Side-chain changes in a minibinder against an HD/PDEase domain-containing protein

The binder covered a largely helical surface of an HD/PDEase domain-containing protein from Pseudomonadota, where a hydrophobic patch lay among loops and polar side chains. The starting design was a 63-residue minibinder with two helices. All structures were computational models, and all binding outcomes were predictions drawn from them, not measurements.

Target sequence: MNNRHSQYDVSNTIDVSNSQAVCNAVCDIFHSSYPAADDGVIRRAFSDFNKLFEGDYQGFNACDTYYHDKQHTLDMTLAVMRLIDGYERQAARKDTLEAKLASLAIIIALFHDAGYIRKTDDRQHHNGAQYTSVHVSRSANFLHNYLHMIGFPEFVEIATNMVHYTGYEISPQRIKLPDEKLHLLGYMVGTADLIAQMSDRCYLEKCRDRLFLEFELGGLTTKHTSENQTIVLFKSADDLLARTPAFYNLEVRNRLNNLFRQVYKYAESHFGESNLYLKYLDQNIRYLKALIDSNQLNDLHRMPPENHGIRRLFKNASTSG

Starting design: QRSEYEELIPQLSFLYALMLAILFNNFDGNGGFDDEEIQKIVEELQEIMEELQEKIRKMMREE

Predicted structure:
């Protein structure tokens, strides 16, 4: 734990800031589950994801959000594949997800935050965080076009619905899919999104330094109602942190344990005996509670890797100052 | 039409912010609304948001 690096996953073996490293790890696990299957579509999707987030995808700017970045998505995508692998280790052969659905889940994971990426001709907003309230629906639209482009139109309706397991725009109980196997896959995608980010070594620092800024840009920290009234929803980054245990106990635990039917347990099957995602998630929450109780939130000092949004933020502050 | 579209976007944003505020702000484990009541409120807000998004989506498609 003290030796775990800020750019590495829960196992401290995969550099989740590096798209190629994660692509190779995902493909290795994929072949462990599906030895004869082709990984070409997965490798293409990782390449296209990298282009999208780096500003090399036609019609789109580079990712400019602070919290929702490449590393977040790469870490989450690795978790999706690990949950699938753990499931396949336990499943009867008739119950296999099969390589094609596993590949689809990887594609959905890679593009689940595409809705934060602004088009080059965007006249409405100057940062992707301003799309927070609709970002999953925008990701669904990106997936619609992407799956058509790569020749998988039969998966468009599945993907545009399943991606909503990663957000709050639709209640999970209202998400429509044709059968229970697809819902189970969606539970894994939604679970991976939560456990990967909350087990990040720098999760608490990212909430303080990056997520709060996104909430400010998205209009989620204050609202102006009448000529003289401002409703304050989050007073500060410390206020967001102080409220995070309540959010975890109410929303996150309900999703993980009840709505998503505890599919996080498949990480145990993948790793062997220990669920590293839950171990480090629990450590982060316990540490946060201790800091709140002792009034020592300023002890959060870990340094996550930079991203395009953070670099631009500091560049703009330097030129303004 | 276009006037209705301009009203729907701010409503959606406000409902999203309210949902997050409820999930973060009115919980201490010993008072206020219990977890089941909060979850029902959030589900109702999400249903309204879903309906608004579908309406917006139909307008964008027909445009």
């Amino acid at each position: 734990m003290n030796n775990r690096h800020s750019q590495y996953d829960v196992s401290n073996t995969i550099d989740v800031s590096n798209s190629q490293a994660v692509c190779n790890a995902v493909c290795d696990i994929f072949h462990s589950s599906y030895p004869a299957a082709d990984d070409g579509v997965i490798r293409r999707a990782f390449s296209d994801f990298n282009k999208l987030f780096e500003g090399d995808y036609q019609g789109f700017n580079a990712c400019d959000t602070y919290y929702h970045d490449k590393q977040h998505t790469l870490d989450m995508t690795l978790a999706v594949m690990r949950l699938i692998d753990g499931y396949e280790r336990q499943a009867a052969r008739k119950d296999t997800l099969e390589a094609k659905l596993a590949s689809l889940a990887i594609i959905i994971a890679l593009f689940h935050d595409a809705g934060y990426i602004r088009k080059t001709d965007d006249r409405q907003h100057h940062n992707g965080a301003q799309y927070t309230s609709v970002h999953v629906s925008r990701s669904a639209n990106f997936l619609h076009n992407y799956l058509h482009m790569i020749g998988f139109p039969e998966f468009v309706e599945i993907a545009t619905n399943m991606v909503h397991y990663t957000g709050y725009e639709i209640s999970p109980q209202r998400i429509k899919l044709p059968d229970e196997k697809l819902h189970l896959l969606g539970y894994m995608v939604g679970t991976a999104d939560l456990i990967a980010q909350m087990s990040d070594r720098c999760y608490l620092e990212k909430c303080r330094d990056r997520l709060f800024l996104e909430f400010e840009l998205g209009g989620l920290t204050t609202k102006h109602t009448s000529e003289n009234q401002t409703i304050v929803l989050f007073k500060s980054a410390d206020d967001l942190l102080a409220r995070t245990p309540a959010f975890y106990n109410l929303e996150v635990r309900n999703r993980l344990n009840n709505l998503f039917r505890q599919v996080y347990k498949y990480a145990e099957s993948h790793f062997g005996e220990s669920n590293l995602y839950l171990k480090y998630l629990d450590q982060n929450i316990r540490y946060l509670k201790a800091l709140i109780d002792s009034n020592q939130l300023n002890d959060l000092h870990r340094m996550p890797p930079e991203n395009h949004g953070i670099r631009r933020l500091f560049k703009n502050a330097s030129t303004s100052g | 039409q276009r006037s209705e579209y301009e009203e729907l976007i701010p409503q959606l944003s406000f409902l999203y912010a309210l949902m997050l505020a409820i999930l973060f702000n009115n919980f201490d484990g010993n008072g206020g609304f219990d977890d089941e009541e909060i979850q029902k409120i959030v589900e109702e807000l999400q249903e309204i948001m879903e309906e608004l998004q579908e309406k917006i989506r139909k307008m964008m498609r027909e445009e």

The binder's first helix lay against target residues including F215, L220, F234 and F247, while its second ran past L250, the Y168–S171 loop and R174. Throughout, residues numbered above 100 belong to the target and the rest to the binder. Each round modified the current lead, initially the starting design, and was compared with it.

Round 1. According to the prediction, the A17V/L18E variant bound far worse than the current lead. No reliable complex was obtained. In the first helix, A17 had rested against target L220 and K223, whereas L18 had no consistent target contact. A charge replacing leucine may have disturbed the binder's own packing, but this round could not separate the two changes.

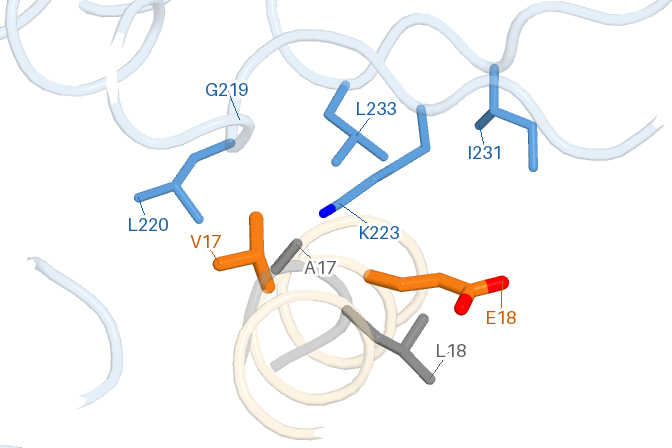
A17V/L18E laid onto the earlier design's pose near target L220, K223 and L233, with old side chains gray, new ones orange and target residues blue. Only one of the repeated predictions is pictured each time, with dashes for its possible hydrogen bonds; the text goes by what most predictions agree on, which may be fewer bonds.

Round 2. The Y16Q variant was likely to bind far less avidly than the current lead. Y16, in the first helix, had packed against target T132, S133 and L220, and the variant had no dependable pose. Glutamine probably lacked the broad aromatic surface needed to span these loop residues.

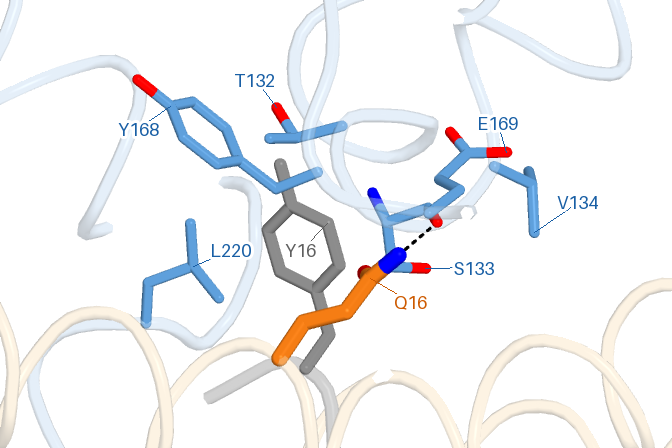
Y16Q with target T132, S133 and L220.

Round 3. For the E50D variant, the predicted strength of binding shrank sharply. E50, in the second helix, had packed on target I170 and formed a salt bridge with R174; with aspartate, the binder could not be placed reliably. Aspartate keeps the charge but is shorter and less favorable in helices, and either property could have been responsible.

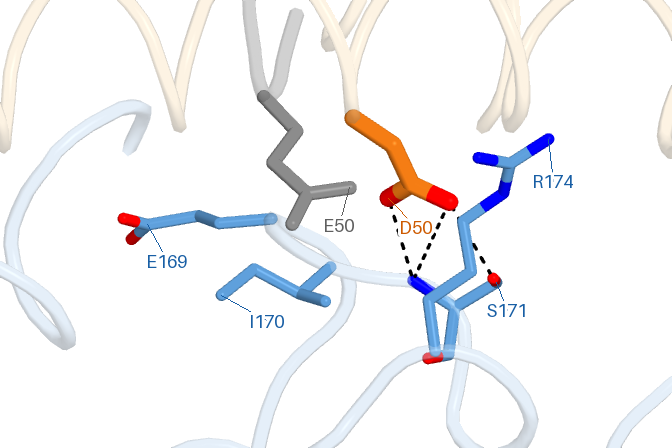
E50D with target I170 and R174.

Round 4. If Q39K/E50L were made, binding would probably be compromised. In the second helix, Q39 had hydrogen-bonded to target E251 and the L250 backbone. K39 made neither bond, although it packed on L250 and N254. L50 retained contact with I170 but could not form the R174 salt bridge, and binder Q53 lost its hydrogen bond to S137. These polar losses plausibly explained the decline, with each change's share unknown.

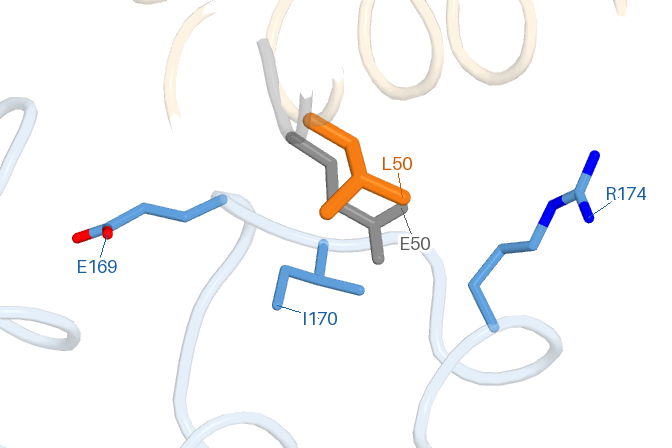
E50L with target E169, I170 and R174.

Round 5. A21G/E50D was predicted to render the binder far less potent at binding than the current lead. No credible pose emerged. Glycine removed the first-helix methyl group that had touched target L233 and may have loosened the helix. However, E50D alone had been similarly damaging, so the effect of A21G remained unknown.

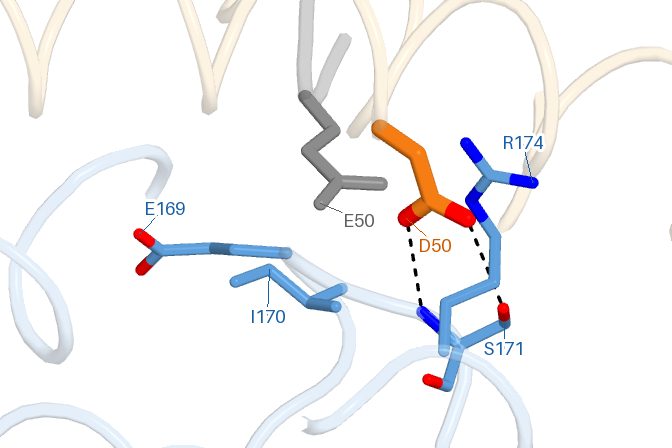
E50D with target I170, S171 and R174.

Round 6. According to the prediction, the Q39R variant bound better than the current lead. Arginine kept the packing on target L250 and the hydrogen bond to its backbone, gave up the bond to E251, and added packing on N254. Its reach and its positive charge near E251 may have suited this site, although no salt bridge was seen. Q39R was carried forward.

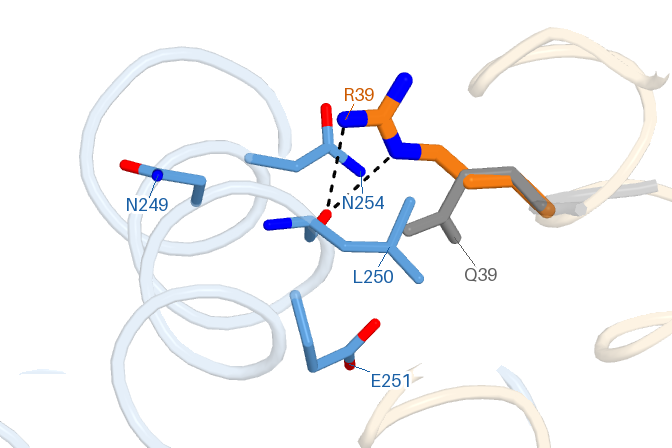
Q39R with target L250, E251 and N254.

Round 7. The F24Y/R39Y variant was likely to bind much less avidly than the current lead. F24, late in the first helix, had nestled among target F234, L240, R243, T244 and F247. The changes added a hydroxyl there and replaced the flexible, charged R39 with a neutral ring. Without a trustworthy pose, the loss could not be traced to either.

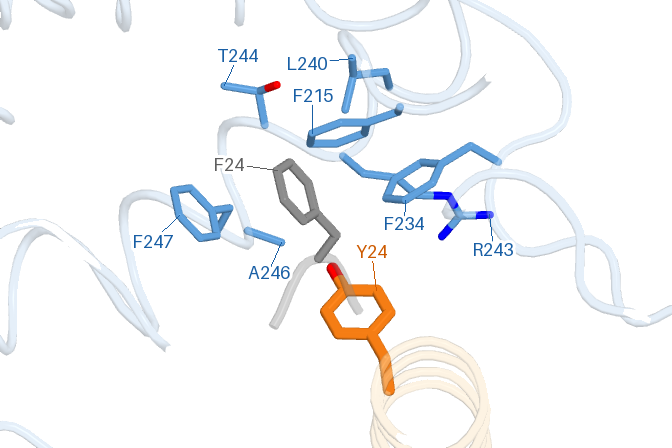
F24Y laid onto the earlier design's pose, with target F234, L240, R243 and F247.

Round 8. For the M19S variant, the computed strength of binding fell steeply. M19, in the first helix, had packed on target Y168, whereas serine made no lasting target contact. Binder Y16 and L20 gained contacts with Y168, but these apparently could not substitute for methionine's long nonpolar side chain against the ring.

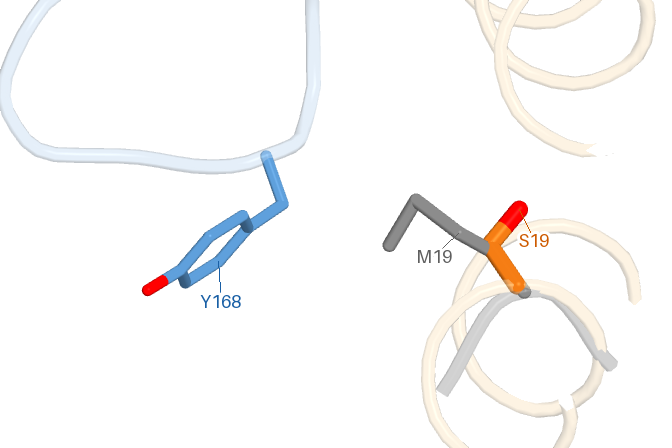
M19S with target Y168.

Round 9. If A17V/R61V were made, binding would probably be about the same. V17 kept the contacts with target L220 and K223 and also reached I231. Position 61, near the binder's C terminus, had no persistent target contact before or after. Valine thus appeared to fit at position 17, which pointed to L18E, or the combination, as the difficulty in round 1. The current lead was retained.

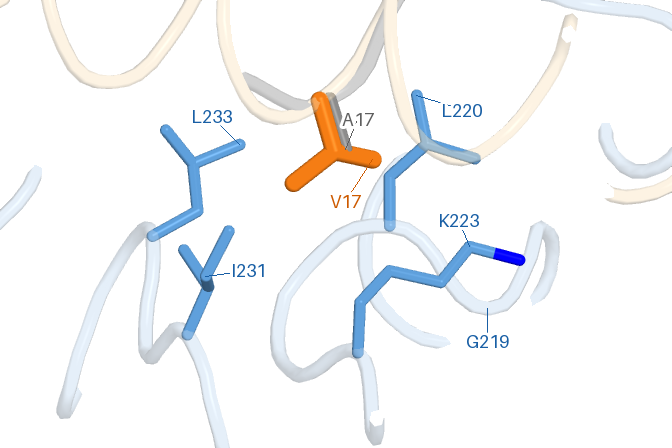
A17V with target L220, K223 and I231.

Round 10. F24R/Q46E was expected to make the binder far less potent at binding. The modelled complex was unreliable. Arginine would bring a charge into the largely hydrophobic site of F24, beside the target's own R243. In the second helix, Q46 had packed on target I170 and S171 and hydrogen-bonded to the Y168 backbone, and glutamate lacks its amide donor. Either change could have been harmful.

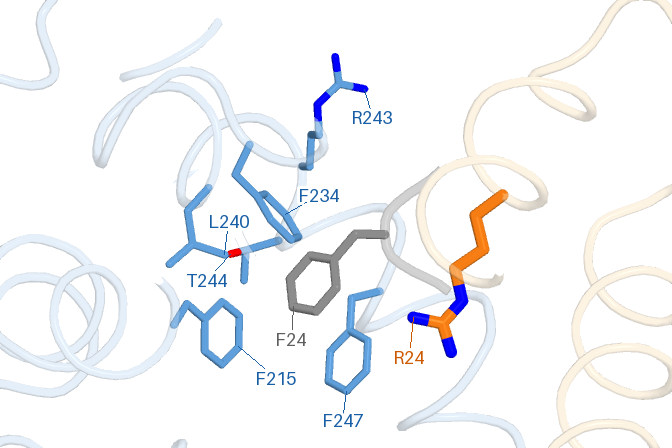
F24R laid onto the earlier design's pose, with target F234, L240, R243 and F247.

Round 11. According to the prediction, the F24Y variant bound about as well as the current lead. Tyrosine preserved all of phenylalanine's contacts and added target F215, while binder L23 lost contact with L250. The site seemed to accept either ring, implicating R39Y, alone or in combination, in round 7. F24Y was not kept.

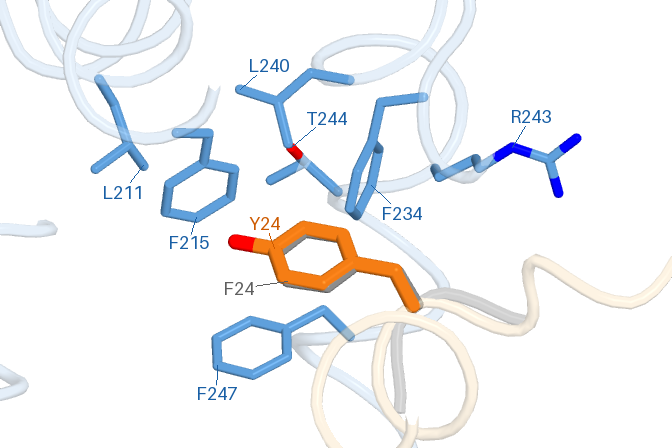
F24Y with target F215, F234, L240 and F247.

Round 12. The N26A/R57F variant was likely to bind about as avidly as the current lead. N26, in the binder's loop, had hydrogen-bonded to the target L233 backbone and packed on R243; alanine only grazed them. In the second helix, F57 packed on N141, where R57 had made no regular target contact. Binder D28 also gained a salt bridge with R243. Gains and losses may have cancelled, and neither change was retained.

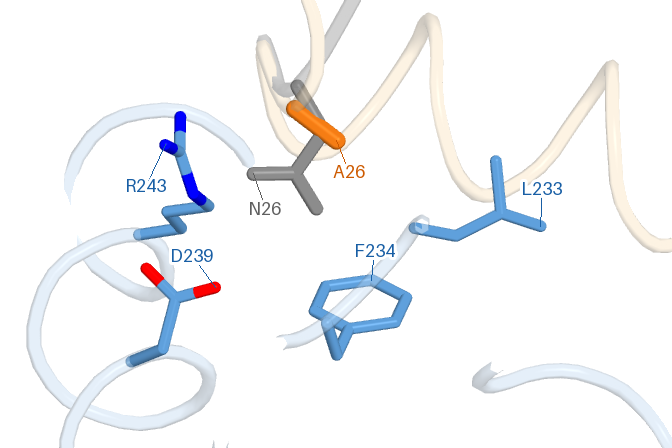
N26A with target L233 and R243.

Round 13. For the Q53S/R57F variant, the predicted strength of binding grew. In the second helix, S53 preserved glutamine's hydrogen bonds to target S137 and E169, while F57 packed on A140, N141 and T160. Binder E50 gained a backbone hydrogen bond with E169, and E6 and L12 gained contacts with Q124 and S133, although E47 lost a salt bridge to R174. The smaller serine may have let the ring settle more fully than in round 12, but neither change was tested alone. Both were carried forward.

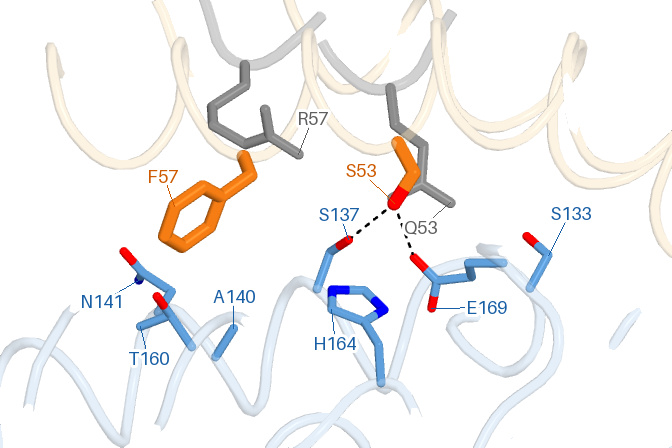
Q53S/R57F with target S137, A140, N141, T160 and E169.

Round 14. If F24Y/R39Y were made in the new lead, binding would probably be weakened. This time a pose was obtained. Y24 again added target F215, and Y39 reproduced arginine's contacts with L250 and N254, so local contacts did not explain the decline. Elsewhere, the contacts just gained by binder E6, L12 and E50 disappeared. Since F24Y alone had been neutral in the previous lead, R39Y was the likelier cause.

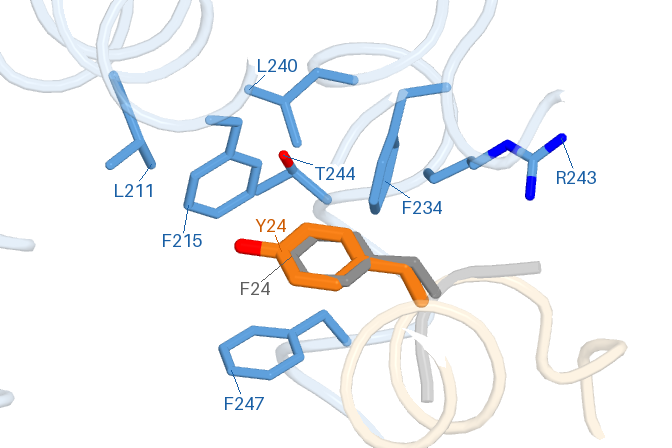
F24Y with target F215, F234, R243 and F247.

Round 15. S13H/F24Y was predicted to leave the binder about equally potent at binding. In the first helix, H13 kept serine's hydrogen bond to target K223, added one to the G219 backbone, and packed on G219 and L220. Y24 behaved as before. Binder A17 lost its contacts with L220 and K223, and L12 lost S133, perhaps offsetting the gains. The current lead stood.

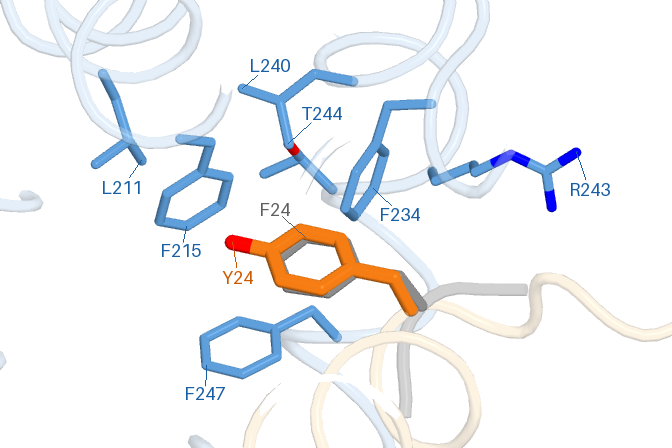
F24Y with target F215, L240, T244 and F247.

The best design overall was Q39R/Q53S/R57F, which had a confidently modelled interface and was predicted to bind far better than the starting design.

Final design: QRSEYEELIPQLSFLYALMLAILFNNFDGNGGFDDEEIRKIVEELQEIMEELSEKIFKMMREE

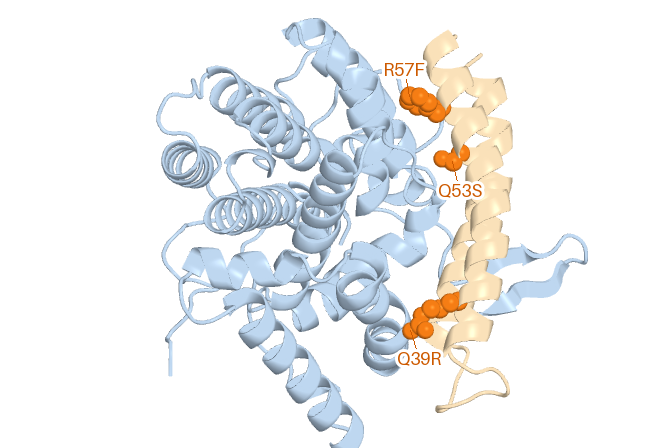
The whole final complex, with the target pale blue, the binder pale orange and side chains differing from the start shown as orange spheres.

On the binder's first helix, the predictions favored an aromatic residue at position 16 against target T132, S133 and L220, a long nonpolar side chain at 19 against Y168, and phenylalanine or tyrosine at 24 among F234, L240 and F247. On the second helix, they favored arginine at 39 beside L250 and N254, glutamate at 50 reaching R174, and serine at 53 paired with phenylalanine at 57 along the target's S137–N141 stretch. Extra contacts from positions 13, 17 and 24 brought no evident benefit. The predictions argued against Y16Q, M19S and E50D and, less directly because other changes accompanied them, against charges at 18, 24 or 46, leucine at 50, and lysine or tyrosine at 39.